# A helical minibinder against a putative glucan synthesis protein

A phenylalanine on a loop marked the binding site of this target, a putative glucan synthesis protein from Nostocales. Side chains from helices 2 and 4 of a 79-residue minibinder gathered around its ring. All structures and binding changes described here were predicted by computation, and none was observed in an experiment.

Target sequence: MSKYKQKIELLKGYCIIPIKPKVDYEEYIKNLENETTCELPPDYLEFILNYSGFAFNNVVYNFFNSYEESDEQLLSVCFGMLPGNGYDLIRNYHTFKDRIPPNFLPIACDAFGNLVCLSVHGEDKGCVYFWQHDAEETIGEKLSKYPEDIHLVSKFFYEFINSLEKYEEDDDE

Starting binder: MELIEEILEELKNAEKYKNKKKMMYKINKKLEKVEEELDKKELKYLYEEIKYLKRIGIATTVAKYLLMRVKYEIEQKEE

Modelled complex:
């Protein structure tokens, strides 16, 4: 709870629905867990109970790949418990489930359709991944073996949130 | 009105931009000015223009994001 508050305030994150949602969170989470056949990792559950459907302006994270090189990626919206909204967790799970590994739950995105996914099953449960939308056509033929499709971002969700930083650009546009 | 036209032009060109972080930074800087410079009527006009561009298939994922941002600003305005 408080472990997320300071970071979210520093990044000036905001709830994408300014008017309070009238959603039974316990029922929603039960439905999500039934649909995905999972128990959500506790750190992620804590986050969505407090920050359901949050957006950021000019926020980035890094993920390390071969040779520990960082590649900065935008984070725009964390999905939430938002029935009827395009950034709803259950809705996005169903939109993408046939295009991503079966143990992945989409939990966030950028403005270009790339996803942040949380593994909710198996030996990598709790890990956070980046899914590159541009490689979608090849994922149907080369599932999960094409390195540019899927990249490990963090070993657990709290680490992912802690890695978020403001992106500053010094340009003369 | 010029701010609106600038945002719509950036959106129309969003898919041509090679550095997506720079493109979004530029758009977000303009949106910061939207909070201060546009009234609710102007924000609703911008919303409908972005919605139109999305409907005809121009930069649809970026447009979806911008609709969320502009709707948020509309709802923050008390009048």
């Amino acid at each position: 709870m408080s472990k997320y508050k300071q970071k979210i305030e520093l990044l000036k994150g905001y709830c994408i629905i300014p008017i309070k949602p009238k959603v039974d969170y316990e029922e929603y989470i039960k439905n999500l867990e039934n649909e995905t056949t999972c128990e959500l990792p506790p750190d992620y559950l804590e986050f969505i109970l407090n920050y359901s459907g949050f957006a950021f302006n000019n926020v980035v994270y890094n993920f390390f790949n071969s040779y520990e090189e960082s590649d900065e990626q935008l984070l725009s919206v964390c999905f939430g418990m938002l029935p009827g909204n395009g950034y709803d967790l259950i809705r996005n799970y169903h939109t993408f489930k046939d295009r991503i590994p079966p143990n992945f739950l989409p939990i966030a995105c950028d403005a270009f359709g790339n996803l942040v996914c949380l593994s909710v099953h198996g030996e990598d449960k709790g890990c956070v991944y980046f899914w590159q939308h541009d490689a979608e056509e090849t994922i149907g033929e080369k599932l999960s073996k094409y390195p540019e499709d899927i990249h490990l971002v963090s070993k657990f969700f709290y680490e992912f949130i802690n890695s978020l930083e403001k992106y500053e650009e010094d340009d003369d546009e | 009105m010029e701010l609106i036209e600038e945002i719509l032009e950036e959106l129309k060109n969003a898919e041509k931009y090679k550095n997506k972080k720079k493109m979004m930074y530029k758009i977000n800087k303009k949106l910061e000015k939207v909070e201060e410079e546009l009234d609710k009527k102007e924000l609703k006009y911008l919303y409908e223009e972005i919605k139109y561009l999305k409907r005809i298939g121009i930069a649809t994922t970026v447009a979806k994001y911008l609709l969320m941002r502009v709707k948020y600003e509309i709802e923050q305005k008390e009048e």

That phenylalanine, target F112, was met by binder K20, M23, M24, T61 and V62. From there helix 2 reached target N58 and Y167, while helix 4 ran past target Y87 toward P18. Each trial applied a set of swaps to the template, meaning the best design so far, and was judged against it.

## The phenylalanine loop and its flanks

In the first trial, K21L/K26R appeared to favor binding in the model. On helix 2, K21 had rested against target L74 and Y167 and formed a salt bridge with target E72. Leucine gave up E72, kept the other two and added target V60, suggesting that this largely nonpolar patch suited a hydrocarbon side chain. Binder position 26 had no lasting contact before or after. Both swaps entered the template.

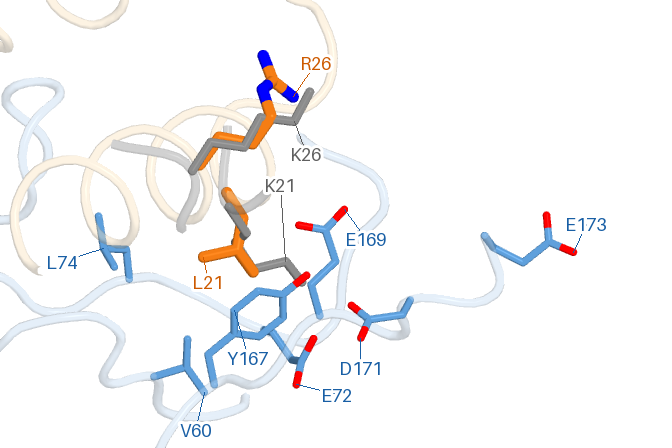
K21L/K26R is shown with old side chains in gray, new ones in orange and target residues, including V60, E72, L74 and Y167, in blue. Throughout, dashed lines are the polar contacts of just the one model drawn; the text goes by what most predictions agree on, which may be fewer bonds.

Predicted engagement of the target by the K64I/Y72E variant waned sharply. On helix 4, K64 had hydrogen-bonded to the backbone of target G86, and Y72 had lain against target Y14 and P18. The variant could not be placed reliably. Trading a ring for a carboxylate beside those residues was a plausible cost, though neither swap was tested alone. The template stood.

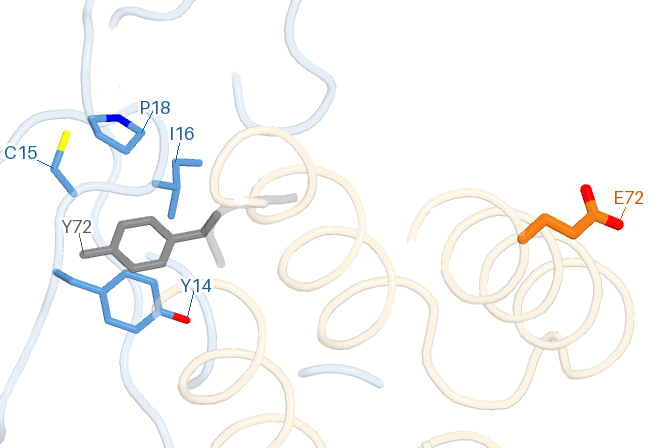
Y72E is shown near target Y14, I16 and P18, with the variant laid onto the earlier design's pose.

For K20M/T61P, the computed verdict was weaker binding than the template's. Both new side chains still touched target F112, but methionine could not keep the salt bridge that the template's K20 made with target D134. Binder K64 also lost hold of target G86. Proline may have constrained this part of helix 4 unfavorably, although its share of the loss was uncertain. The pair was dropped.

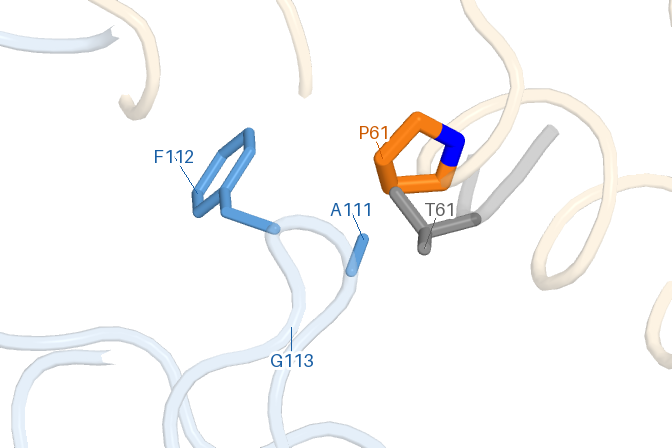
T61P is shown beside target A111, F112 and G113.

Against the template, M23S/Y25F likely lost on predicted binding. On helix 2, phenylalanine preserved the tyrosine's contacts with target N58, Y167 and E169, whereas serine lost the methionine's contact with target F112. Less nonpolar cover for that ring was the simpler explanation, and neither swap was kept.

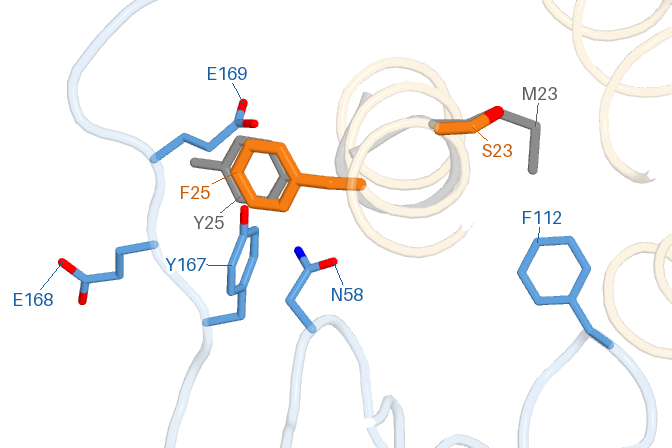
M23S/Y25F is shown with target N58, F112, Y167 and E169.

Introduced into this binder, Y17V/T61H was a predicted improvement for binding. On helix 4, T61 had touched only target F112, while histidine also reached target G113 and H133. Its flat, polar ring probably fitted more of that surface. Binder position 17, in a loop, made no steady contact either way, though an indirect effect remained possible. The gain came despite the loss of the bridge from binder K20 to target D134, and both swaps were carried forward.

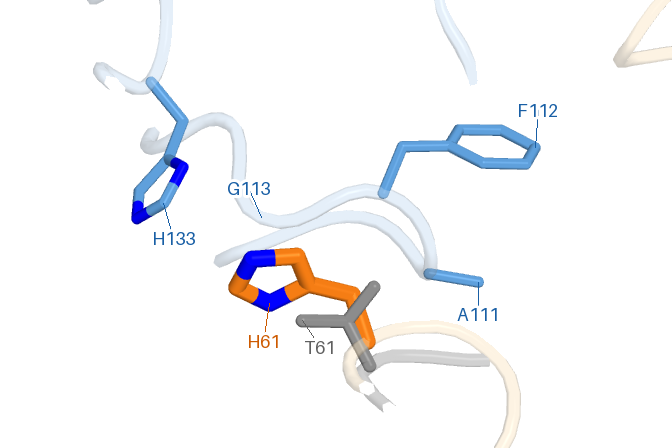
T61H is shown among target A111, F112, G113 and H133.

Taken as a pair, K20F/M24Y appeared to disfavor modelled binding strongly. Binder K20 had leaned on target F112, and M24 had nestled among target L74, A111 and F112. No trustworthy arrangement emerged for the variant. Two rigid rings may have crowded a space that flexible chains had filled comfortably. The template was retained.

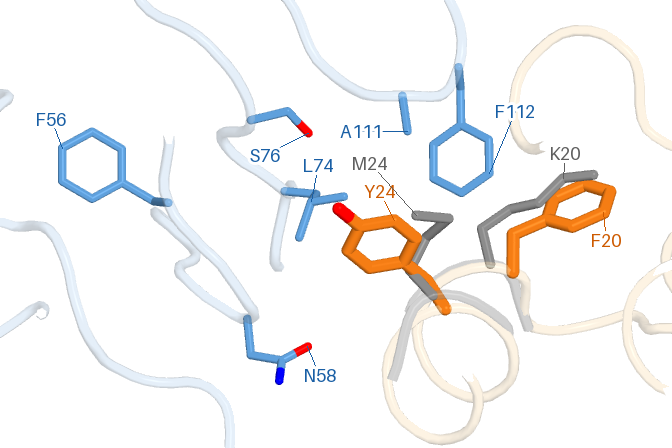
K20F/M24Y is shown with target F56, L74, A111 and F112.

## The face of helix 4

Computed engagement by the M68I/E75N variant fell steeply. Binder M68 had lain in a hydrophobic patch formed by target I16, A55 and Y87, and E75 had touched target P18. With no dependable model of the new complex, the cause could only be inferred: isoleucine, shorter and branched near the backbone, may have lacked methionine's reach. Both swaps were discarded.

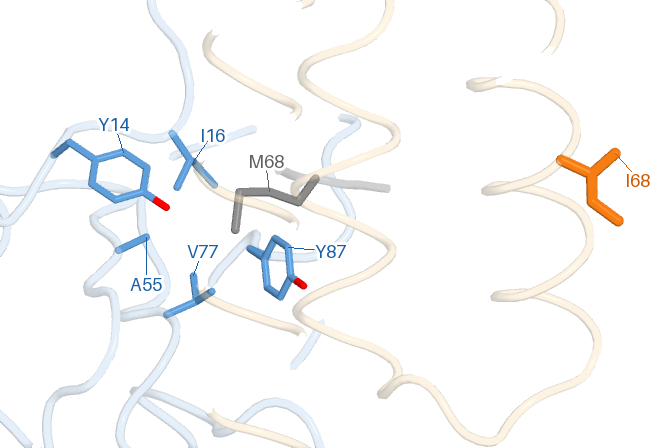
M68I is shown near target I16, A55 and Y87, with the variant overlaid on the earlier design's pose.

For K64E/E75K, the prediction was binding essentially unchanged from the template's. Glutamate stayed against target Y87 but lost the hydrogen bond to target G86, and lysine left target P18. Meanwhile binder Y65 gained hydrogen bonds with target F56 and Y87. Either these compensated or the lost contacts had been worth little. The tolerance at position 75 also cast suspicion on M68I in the preceding trial. The template stayed as it was.

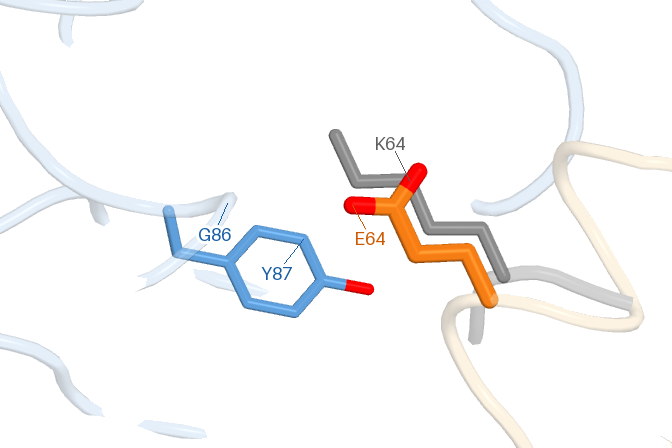
K64E is shown beside target G86 and Y87.

## The asparagine pair and the nonpolar patches

Against the template, L21I/N28E/H61F likely lost on predicted binding, and by a wide margin. Binder L21 had occupied the patch at target V60, N28 had hydrogen-bonded to target N58, and H61 had adjoined target F112 and H133. The variant found no convincing placement. A new charge at position 28 or the loss of polarity at 61 could have been responsible, but the three swaps could not be separated, and none was adopted.

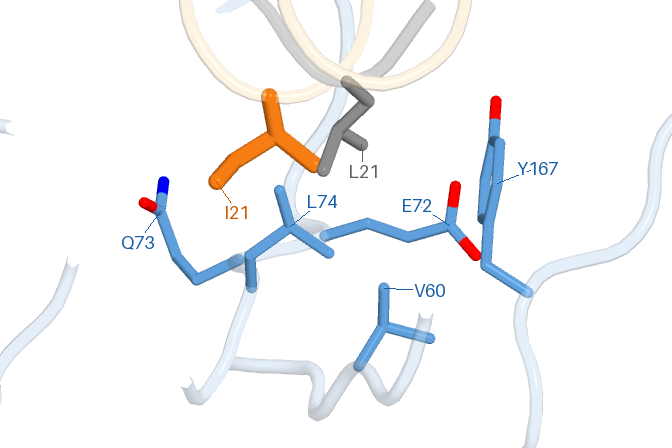
L21I is shown with target V60, E72, Q73, L74 and Y167.

Introduced together, Y25F/R69A was a large setback for computed binding. On helix 4, R69 had hydrogen-bonded to target Y14 and N57, which an alanine side chain could not do. Binder Y25, beside target N58, Y167 and E169, lost only a hydroxyl group. The arginine therefore seemed the greater loss, although the variant's position was too uncertain to confirm it. The template was kept.

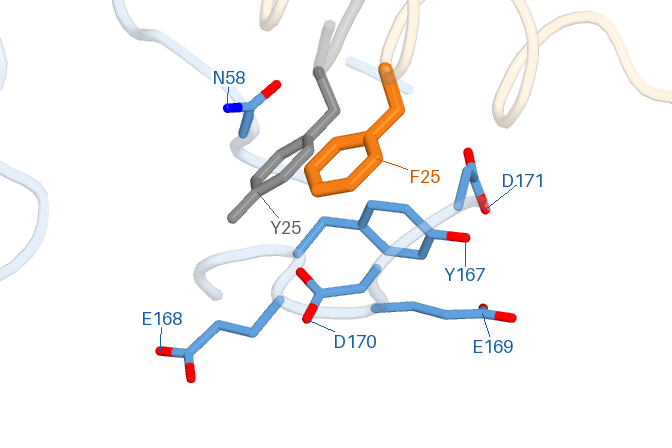
Y25F is shown near target N58, Y167, E168 and E169.

Taken as a set, L21I/E36K/E75Y appeared to favor binding in the prediction. Isoleucine kept target V60 and Y167 while exchanging target L74 for E72 and Q73. On helix 4, tyrosine extended the glutamate's contact with target P18 to I19, plausibly because a ring suited those nonpolar residues. Position 36 on helix 2 remained without a steady partner. All three joined the template, and L21I now looked an unlikely cause of the earlier triple swap's loss.

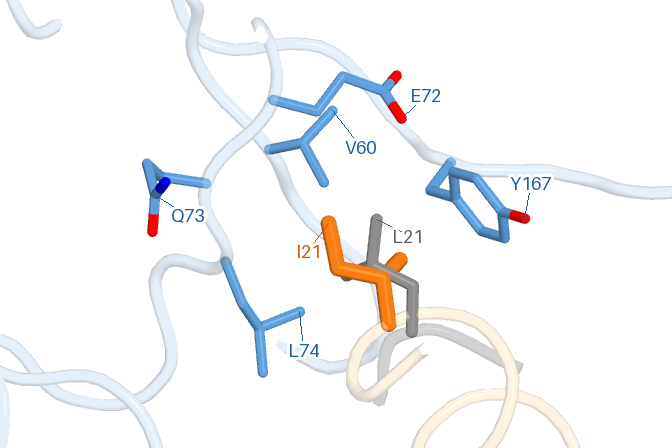
L21I is shown against target V60, E72, Q73, L74 and Y167.

Modelled engagement by the E2S/Y75W variant intensified. Tryptophan held target P18 and met I17 in place of I19, while binder Y72 gained target I16. The broader ring probably covered this hydrophobic loop better. Binder position 2, in a loop, had no steady contact with the target, making it the less likely contributor. Both swaps were carried forward.

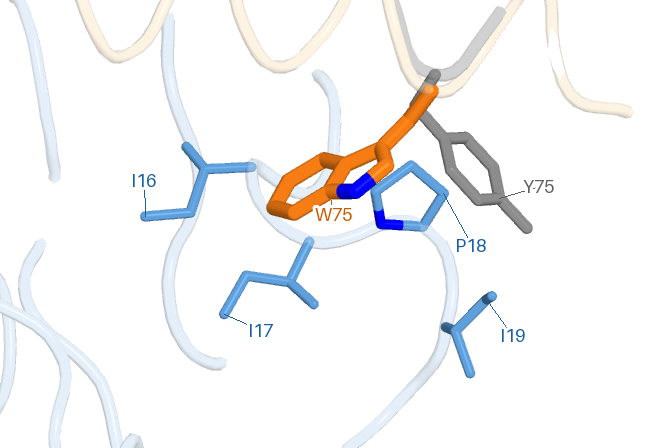
Y75W is shown along target I16, I17, P18 and I19.

For N28R/Q76W, the computed verdict was much weaker binding. Arginine lay against target N57 and N58 but lacked the asparagine's hydrogen bond to N58, and binder Y65 lost its bond to target N57. On helix 4, Q76 had only grazed target P18, and tryptophan found no lasting partner. Binder Y72 and W75 also lost target I16 and I17, respectively. Disruption of the polar center offered one explanation, and the pair was set aside.

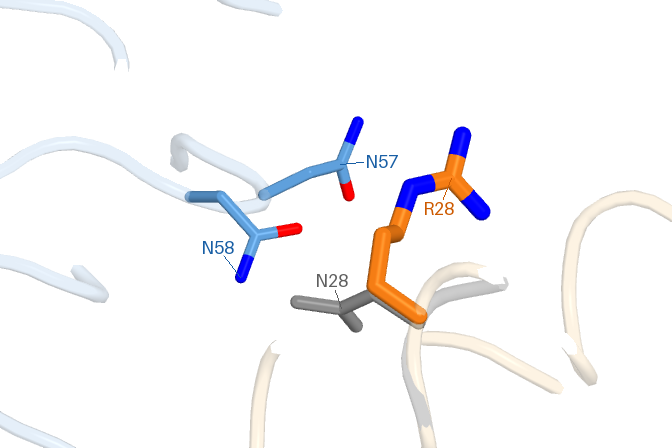
N28R is shown beside target N57 and N58.

Against the template, N28Y/W75Y likely lost on modelled binding. Once more, a larger residue at binder position 28 touched both target asparagines without the hydrogen bond to N58. The smaller ring at 75 gave up target I17, and binder Y72 slipped from target I16 and P18. Either region could have accounted for the decline, and the template kept N28 and W75.

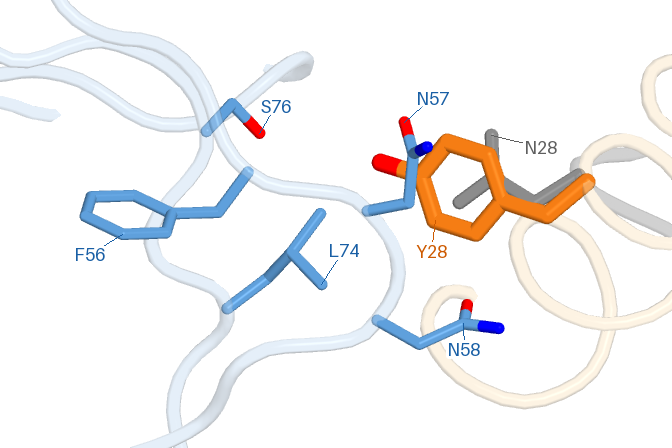
N28Y is shown with target F56, N57, N58, L74 and S76.

## The face of helix 2

Introduced into the template, Y25V/Q76N was a roughly neutral change for predicted binding. Valine retained target N58 and Y167 but lost E169. Binder K22 also left target E169, while binder K29 formed a salt bridge with it, perhaps in compensation. Position 76 still only brushed target P18. A ring at 25 thus seemed dispensable, but the swaps were not carried forward.

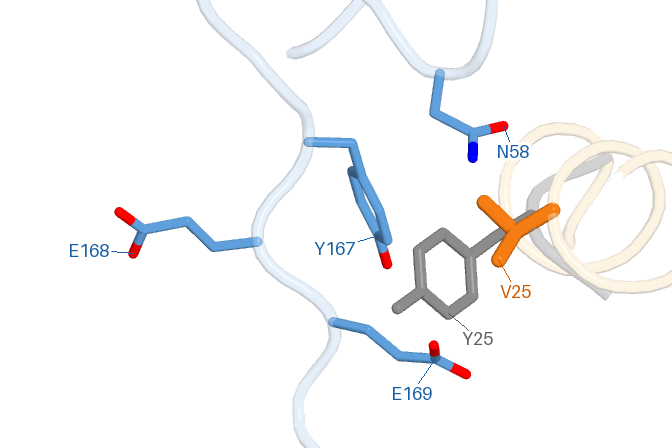
Y25V is shown near target N58, Y167 and E169.

Taken together, K22E/M24L/K64Y appeared to disfavor computed binding heavily. Glutamate lost the lysine's contact with target E169, possibly through repulsion between like charges. Leucine kept target L74 and A111 but no longer reached F112. Tyrosine preserved the contacts with target G86 and Y87, so the two helix 2 swaps were the likelier causes. The template was unchanged.

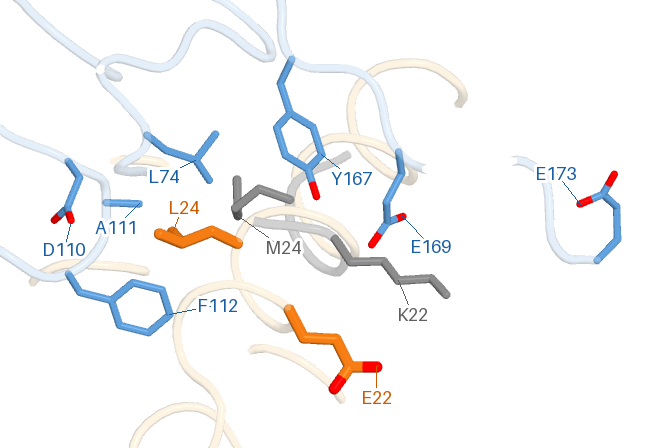
K22E and M24L are shown with target L74, A111, F112 and E169.

Expected engagement by the K20Y/I21S variant dropped sharply. Tyrosine still met target F112, but serine touched only target L74, abandoning the isoleucine's contacts with V60, E72, Q73 and Y167. A small polar side chain probably left that patch poorly covered, though a cost from K20Y could not be excluded. Neither swap was kept.

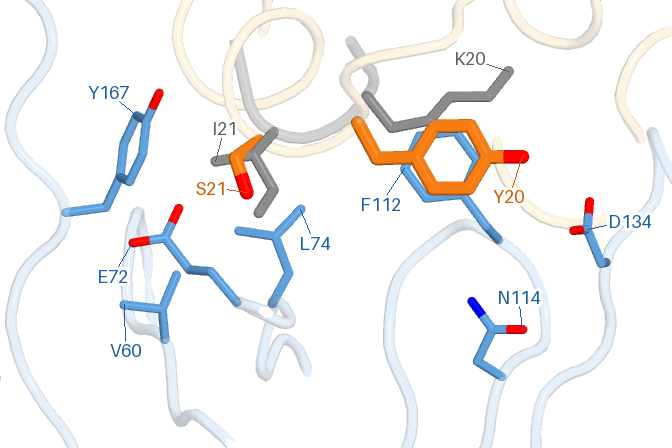
K20Y/I21S is shown with target V60, E72, L74, F112 and Y167.

## The whole interface

The best design was the template established by E2S/Y75W. It carried E2S/Y17V/K21I/K26R/E36K/T61H/E75W relative to the starting binder and was predicted to bind far better.

Final binder: MSLIEEILEELKNAEKVKNKIKMMYRINKKLEKVEKELDKKELKYLYEEIKYLKRIGIATHVAKYLLMRVKYEIWQKEE

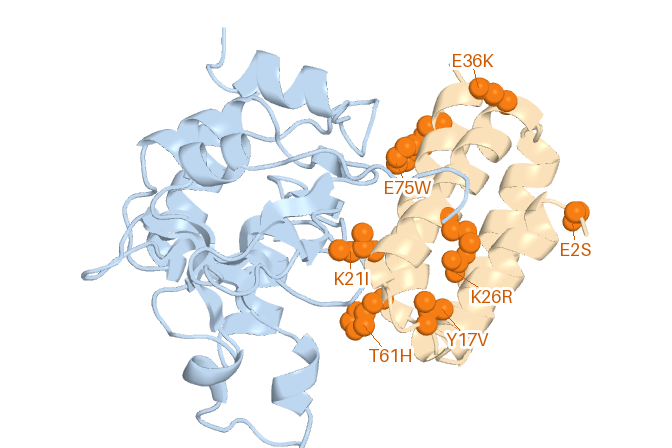
The final complex is shown with the target in pale blue, the binder in pale orange and the side chains that differ from the start as orange spheres.

The predictions favored nonpolar cover around a small polar center. On the binder, that meant isoleucine or leucine at 21 against target V60 and Y167, histidine at 61 beside target F112 and H133, and aromatic rings at 72 and 75 along the target's P18 loop, with tryptophan preferred at 75. They also favored keeping methionines at 23 and 24 around target F112 and at 68 against target I16, A55 and Y87. Binder N28, Y65 and R69 supplied the hydrogen bonds to the target's N57 and N58 pair, and the backbone of V62 bonded to target A111, although V62 and Y65 were never varied.

Binder positions 25 and 64 tolerated some change. Because swaps always came in groups, the things to avoid remained inferences: small polar residues at 21 or 23, a charge at 72, branched or aromatic replacements for M24, isoleucine at 68, larger residues at 28, and removal of R69. Every variant that replaced K20 was also predicted to bind less well.